Antibody Fv variants against an SseB N-terminal domain-containing protein

The target was an SseB protein N-terminal domain-containing protein from Microbacteriaceae.

Target sequence: MWSTSPSEPSEPSQPSGGTIVPPVLYLPVIDMPDDQGRMFAVRPLTNGRTGLLAYTALDRLAACCGEQQPWVMLPTPELGRVKQAQAFDVVAFDLPVPTSQRSGGRIA

Starting Fv, with the heavy chain (HC) and light chain (LC) each numbered sequentially: VH: QVQLVQSGAEVKKPGSSVKVSCKASGGTFTNYDIHWVRQAPGQGLEWIGDINPEDGTTNYNQKFKGRATITADKSTSTAYMELSSLRSEDTAVYYCARGGLFGLGPIQYWGQGTLVTVSS VL: QIQLTQSPSSLSASVGDRVTITCSASSSLSPLYWYQQKPGKAPKAWIYYTSKLASGVPSRFSGSGSGTDYTLTISSLQPEDFATYYCQQGSMYPWTFGGGTKVEIK

The predicted pose of the binder on its target:
């Protein structure tokens, strides 16, 4: 079961409004079913919402997702564009993915 | 079938500008990034920049920022790349290409290329 | 930005040879793409996500690597494989290509 405390932006100036949100984020990418390409990792949370997984450093991504986890680095302001392309409720920062949900050193 | 058809070859003088067009057909124009890549004679591939035609967001290789302008027109499914202040070293084949958003897929569908020759 | 260095820049090989091309990155990346280009033609996407062959690519091609070091291997070179091969990174802007490796007939 995921333990999460994602920072929900409540200000119109996020990520530029003096929050602790870093200027860049590392987003794990996953294969879509039936060779439909790749998308960002969006996973269910314990509160019934979906979270976009985002990591503040590559070593954090490796520890949380696996050492073989593919990723893309995006500037934090690009998250609005990500939400337009892929639905999610919140951003989950540095959330560990349980090892039971990994295979081959990556999110399963 | 996704197809990208580019405008024809151009001969330009130094100091002038060139605008190359790239008309997409097949598939949706706005669910992919459109890339511009050039190749000087006998040389490798050089990424100029890209555009997301849905929201108009552009990214440029810093080498071309200030000289390259990439635009898109959703109503005609056409992307454009304009390069100003041309020099002889800008002589190259200019490709447009379609790739996945945010780098999530390869630059997969390429136009036929447009030769731009800059000579005095 | 991530710089990609391909090695060798060119090579001469005979039909049937095993060929290995390397692509080294200035910093860790994921994913890596490979393109094949023949003279006078646009590049073709050849290998994506480091090791997945594009549709129609013969099984004699393979890709591998992680972090900063990636390879493209042709197990038994065929006449149609003489071309220039480019790597390209899709991890962060600006997107960058390697300098290319030209595979020629010996």

All structures and outcomes below were computed, and none was confirmed by experiment.

Variant 1. LC S91M replaced a CDR-L3 serine that lay against target W71 and made a backbone-to-backbone hydrogen bond with target M73. The model said the substitution greatly weakened the interface, so the starting design remained the incumbent. No reliable bound structure emerged. Methionine was probably too long for a position so close to the target's strand.

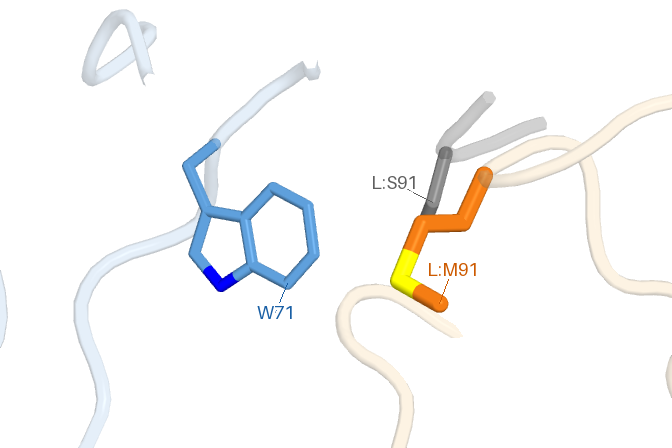
LC S91M beside target W71, with the old side chain in gray, the new one in orange and the target in blue. The close-ups each come from a single predicted structure, whose polar contacts are dashed; the text goes by what most predictions agree on, which may be fewer bonds.

Variant 2. HC L101M changed a CDR-H3 leucine that only grazed target A85. Taken alone, this variant was predicted to bind about as tightly as the incumbent, and it was not kept. The methionine brushed target R81, and HC D55 gained a hydrogen bond to target Q84. Exchanging similar hydrophobic side chains at the rim apparently mattered little.

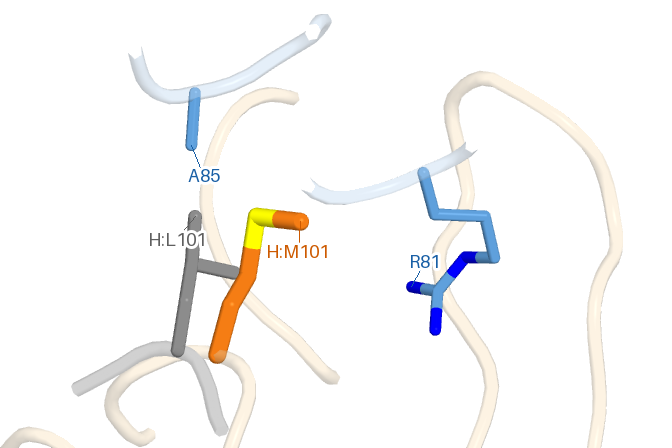
HC L101M with target R81 and A85.

Variant 3. LC S30Y and LC M92G altered a CDR-L1 serine resting on target W71 and a CDR-L3 methionine lying across target W71 and M73. When the pair was tried, binding dropped sharply, per the model. The Fv could not be placed with confidence. Crowding by tyrosine, lost hydrophobic contact at glycine, or both could have been responsible.

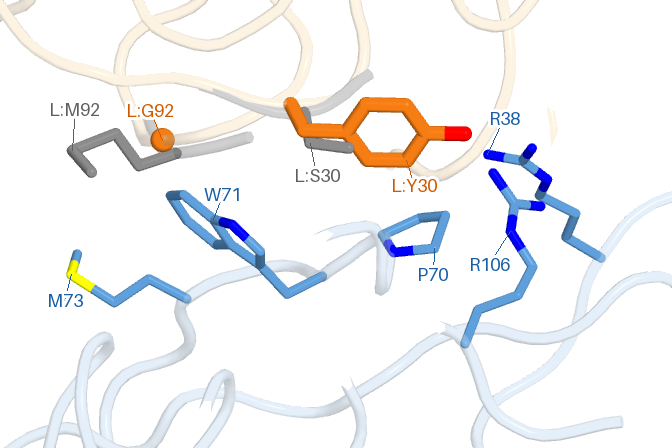
LC S30Y and LC M92G laid onto the earlier design's pose, with target R38, P70, W71 and M73.

Variant 4. HC L101P and LC M92S replaced the leucine near target A85 and the methionine on target W71 and M73. The model said they weakened the interface relative to the incumbent. The binding geometry was uncertain. Proline may have constrained CDR-H3, and serine offered less nonpolar surface than methionine, but the effects could not be separated.

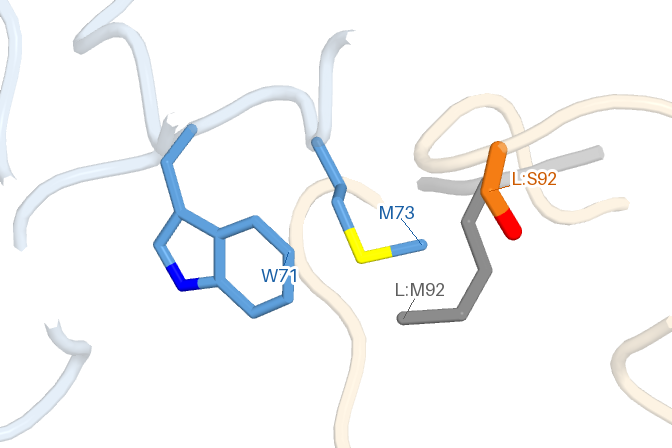
LC M92S with target W71 and M73.

Variant 5. LC S91W again changed the serine beside target W71 and the backbone of target M73. On its own, it was predicted to make binding far weaker than the incumbent's. The model found no dependable arrangement of the complex. As with methionine, the likely cause was too much bulk where the backbones met.

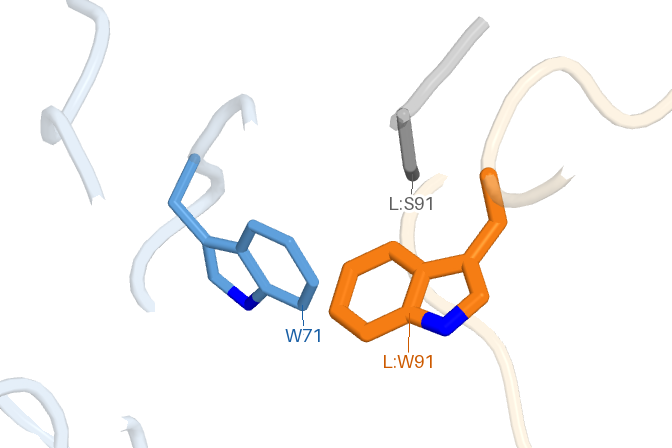
LC S91W with target W71.

Variant 6. LC P31S replaced a CDR-L1 proline in marginal contact with target R38 and W71. With this substitution, binding rose sharply, per the model, and the variant became the incumbent. The serine only skimmed target R38, so its own contacts did not explain the gain. Removing proline's backbone constraint may have let the loop, including neighboring LC S30, settle better against the target.

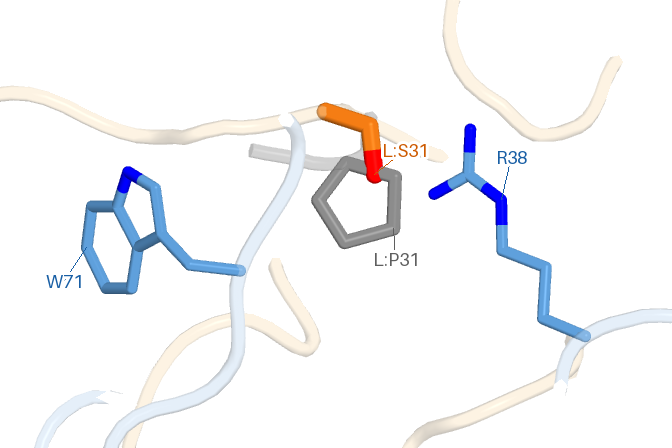
LC P31S with target R38 and W71.

Variant 7. LC S30D and LC S31R put charges into CDR-L1. In the incumbent, LC S30 sat against target P70 and W71 and hydrogen-bonded to the latter's backbone, while LC S31 lightly touched target R38. The model said the pair greatly weakened the interface. No trustworthy structure resulted. Aspartate could not donate a hydrogen bond as the serine hydroxyl could, and arginine may have been repelled by target R38.

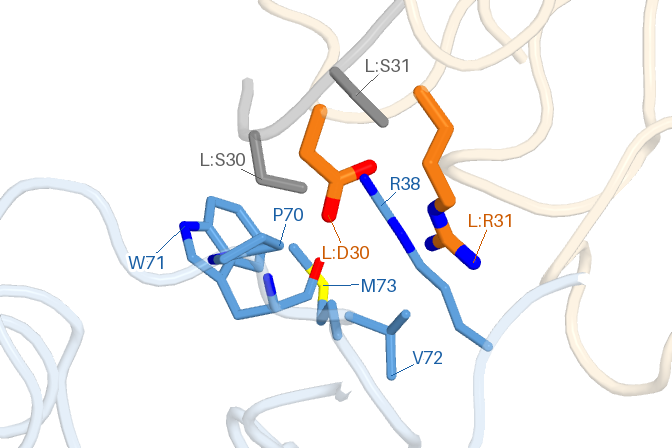
LC S30D and LC S31R with target R38, P70, W71, V72 and M73.

Variant 8. LC S30V changed only the serine that met target P70 and bonded to the backbone of target W71. Taken alone, the variant was expected to bind far less tightly than the incumbent. Its placement was unresolved. Valine is small but branched and lacks a hydroxyl, which suggested that the site needed the hydrogen bond, serine's slimness, or both.

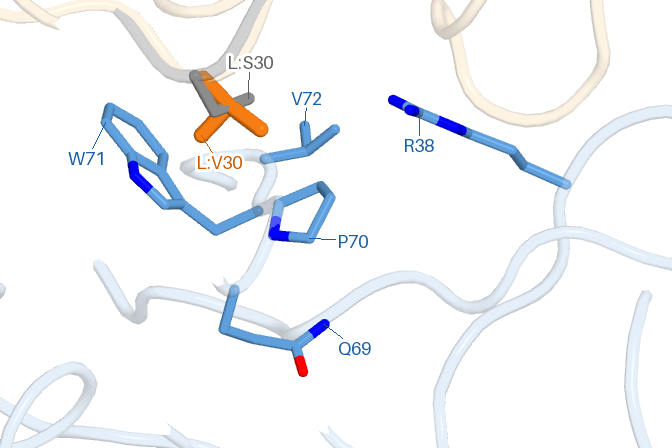
LC S30V laid onto the earlier design's pose, with target R38, Q69, P70, W71 and V72.

Variant 9. LC L29F and LC Y49D replaced a CDR-L1 leucine at the fringe of target W71 and a CDR-L2 tyrosine lying against target R38. With both in place, binding dropped, per the model. The phenylalanine still only grazed target W71. The aspartate kept contact with target R38 and formed a salt bridge with it, and LC S31 gained a hydrogen bond to the same arginine. However, the aspartate also sat near target D31. That repulsion or the lost aromatic ring may have outweighed the new bonds, though LC L29F could have contributed.

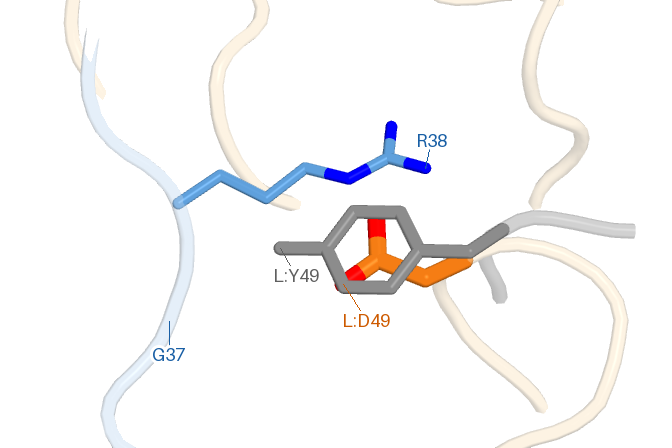
LC Y49D with target G37 and R38.

Variant 10. LC S31A and LC S91N changed the serine near target R38 and the serine beside target W71 and M73. The model said they strengthened the interface, and both were carried forward. The alanine remained in light contact with target R38. The asparagine kept its predecessor's contacts and added a hydrogen bond to the backbone of target W71. Elsewhere, HC N59 bonded to target E78, LC Y49 reached target G37, and LC S30 gained a backbone hydrogen bond to target R38 while losing its packing against target W71. A compact amide plausibly suited the exposed target backbone, although neither substitution was tested alone.

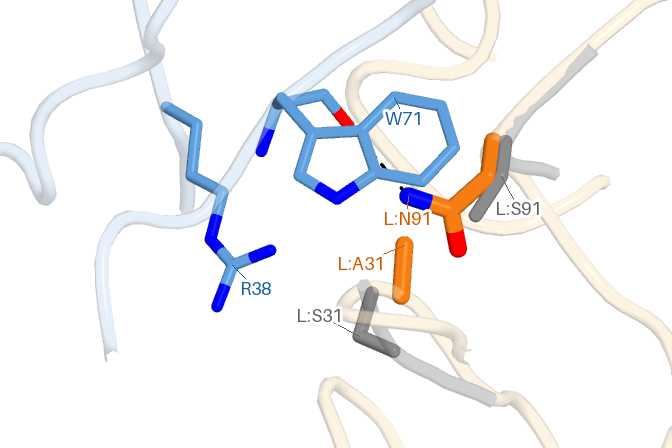
LC S91N and LC S31A with target R38 and W71.

Variant 11. HC F102P and LC S30A removed a CDR-H3 ring nestled among target F40, L74, R81 and V82, and trimmed the serine engaging target R38, P70 and W71. When they were tried, modelled binding fell far below the new incumbent's. No convincing complex was obtained. Proline probably could not cover the largely hydrophobic patch, but losing the serine hydroxyl might have been enough by itself.

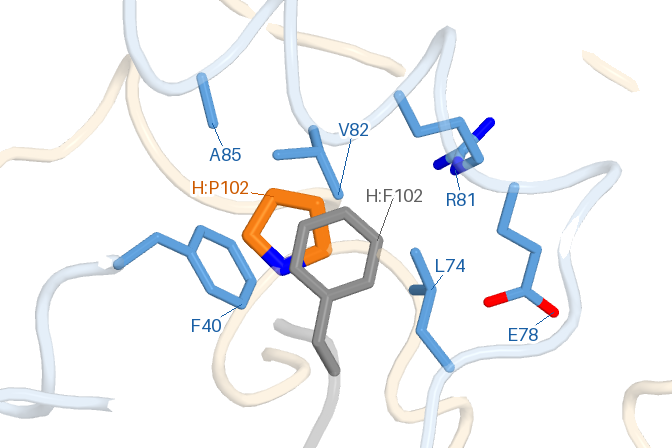
HC F102P with target F40, L74, E78, R81, V82 and A85.

Variant 12. HC T57R replaced a CDR-H2 threonine resting on target R81. The model said this left the interface about as strong as before, and the incumbent stayed. The arginine lay against target E78 and R81, forming a salt bridge with the former while bringing like charge near the latter. HC D55 took over a salt bridge to target R81 from HC D33, and HC N59 lost its bond to target E78. Gains and losses seemed to cancel.

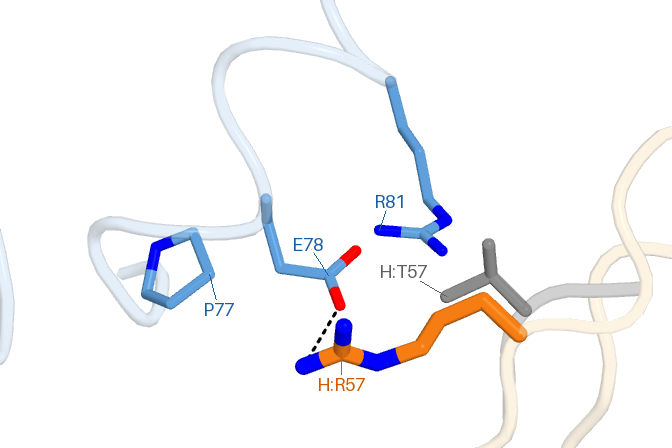
HC T57R with target P77, E78 and R81.

Variant 13. LC S30Y, this time unaccompanied, replaced the serine that touched target P70 and bonded to target R38 and W71. The variant was predicted to bind far less tightly than the incumbent. Its contacts could not be reliably assigned. Tyrosine's hydroxyl sits at the end of a large ring, so it probably could not stand in for serine's at such close range.

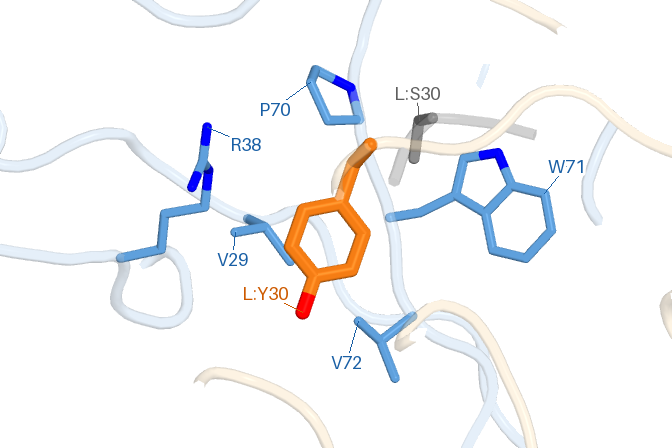
LC S30Y with target V29, R38, P70, W71 and V72.

Variant 14. HC F102I and LC S30L put branched aliphatic side chains in place of the ring on target F40, L74, R81 and V82 and the serine by target R38, P70 and W71. With this pair, binding dropped steeply, per the model. The Fv had no well-defined position on the target. Isoleucine may have fitted the patch poorly, but given the earlier results at LC S30, leucine alone could have caused the loss.

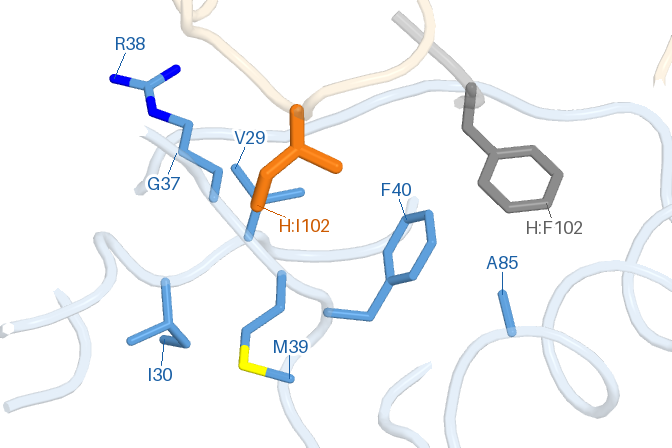
HC F102I laid onto the earlier design's pose, with target residues including V29, R38, F40 and A85.

Variant 15. HC D55Y and HC L101Q changed a CDR-H2 aspartate that by then only brushed target R81 and the leucine skirting target R81 and A85. The model said they strengthened the interface, and the variant became the incumbent. The tyrosine lay against target Q84, the glutamine grazed target A85, and LC Y93 gained a hydrogen bond to target R81. The ring may have extended contact along the target helix, while glutamine may have suited the exposed rim. Neither could be credited separately.

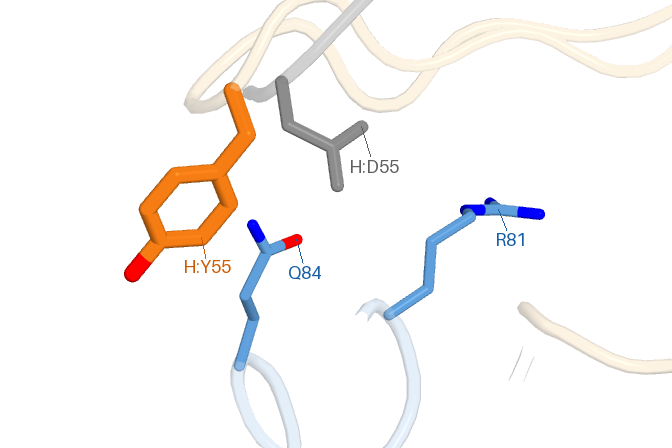
HC D55Y with target R81 and Q84.

Variant 16. HC Q101P replaced the new glutamine at the edge of target A85. Taken alone, it was predicted to loosen binding relative to the incumbent. The proline made only glancing contact with target R81, so contacts offered little explanation. Since leucine, methionine and glutamine had all been accommodated, the likely cost was a restricted backbone next to HC F102.

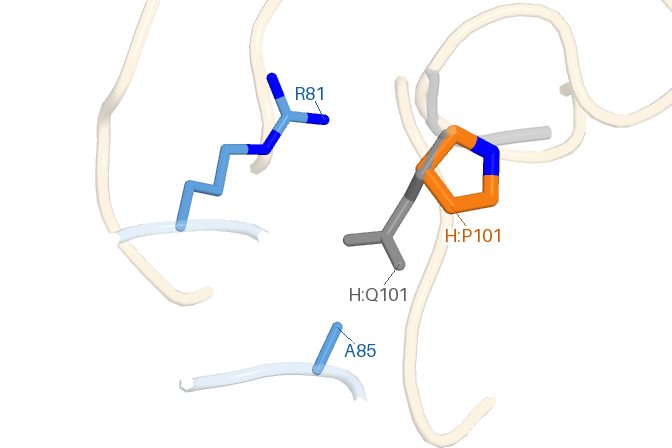
HC Q101P with target R81 and A85.

Variant 17. HC D50R and HC Q108N changed a CDR-H2 aspartate just touching target R81 and a CDR-H3 glutamine with no consistent target contact. When both were tried, binding dropped sharply, per the model. The arginine formed a salt bridge with target E78, and the new asparagine made no lasting contact. HC N52 also met and hydrogen-bonded to target E78, but HC D33 now lay close to that like charge. HC Y55 came off target Q84, HC T57 came off target R81, and HC N59 lost its bond to target E78. The charge reversal probably shifted CDR-H2 on the helix, although it was not tested alone.

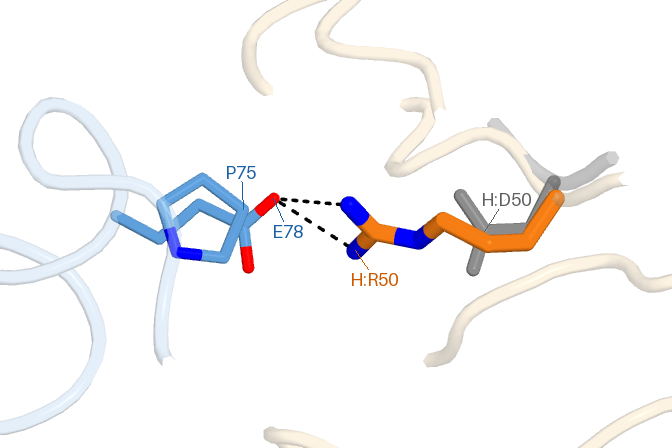
HC D50R with target P75 and E78, the old binder laid onto the new pose.

The best design overall was variant 15, which carried HC D55Y, HC L101Q, LC P31A and LC S91N relative to the start. It was predicted to bind far better than the starting Fv, with a confidently modelled interface.

Final Fv: VH: QVQLVQSGAEVKKPGSSVKVSCKASGGTFTNYDIHWVRQAPGQGLEWIGDINPEYGTTNYNQKFKGRATITADKSTSTAYMELSSLRSEDTAVYYCARGGQFGLGPIQYWGQGTLVTVSS VL: QIQLTQSPSSLSASVGDRVTITCSASSSLSALYWYQQKPGKAPKAWIYYTSKLASGVPSRFSGSGSGTDYTLTISSLQPEDFATYYCQQGNMYPWTFGGGTKVEIK

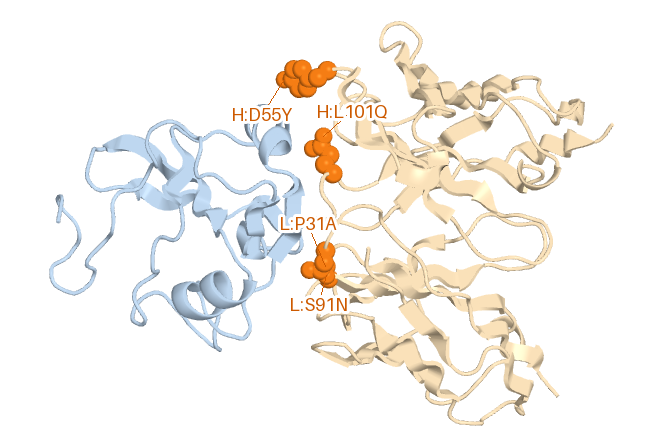
The final complex, with the target in pale blue, the binder in pale orange and side chains that differ from the start as orange spheres.

The predictions favored a hydrophobic core with close-fitting polar contacts around it. The best design kept aromatic HC F102 on target F40, L74, R81 and V82, aliphatic HC L104 on target V29, R38 and F40, and LC M92 on target W71 and M73, though none of these was varied alone. Along the target backbone from P70 to M73, the model preferred serine at LC 30 and a compact polar residue at LC 91, asparagine in the best design, supported by serine or alanine at LC 31.

On the target helix, the favored arrangement surrounded R81 with acidic HC D33 and the hydrogen-bonding HC T57 and LC Y93, while HC N59 bonded to target E78 and HC Y55 covered target Q84. In CDR-L2, it kept aromatic LC Y49 against target G37 and R38, and basic LC K52 paired with target D35.

The predictions argued against replacing LC S30, adding bulk at LC 91, or having proline at LC 31 or HC 101. They also gave no reason to add charges merely for a salt bridge: variants that did so at LC 49, HC 50 or HC 57 were at best neutral, probably because this surface carries opposite charges side by side.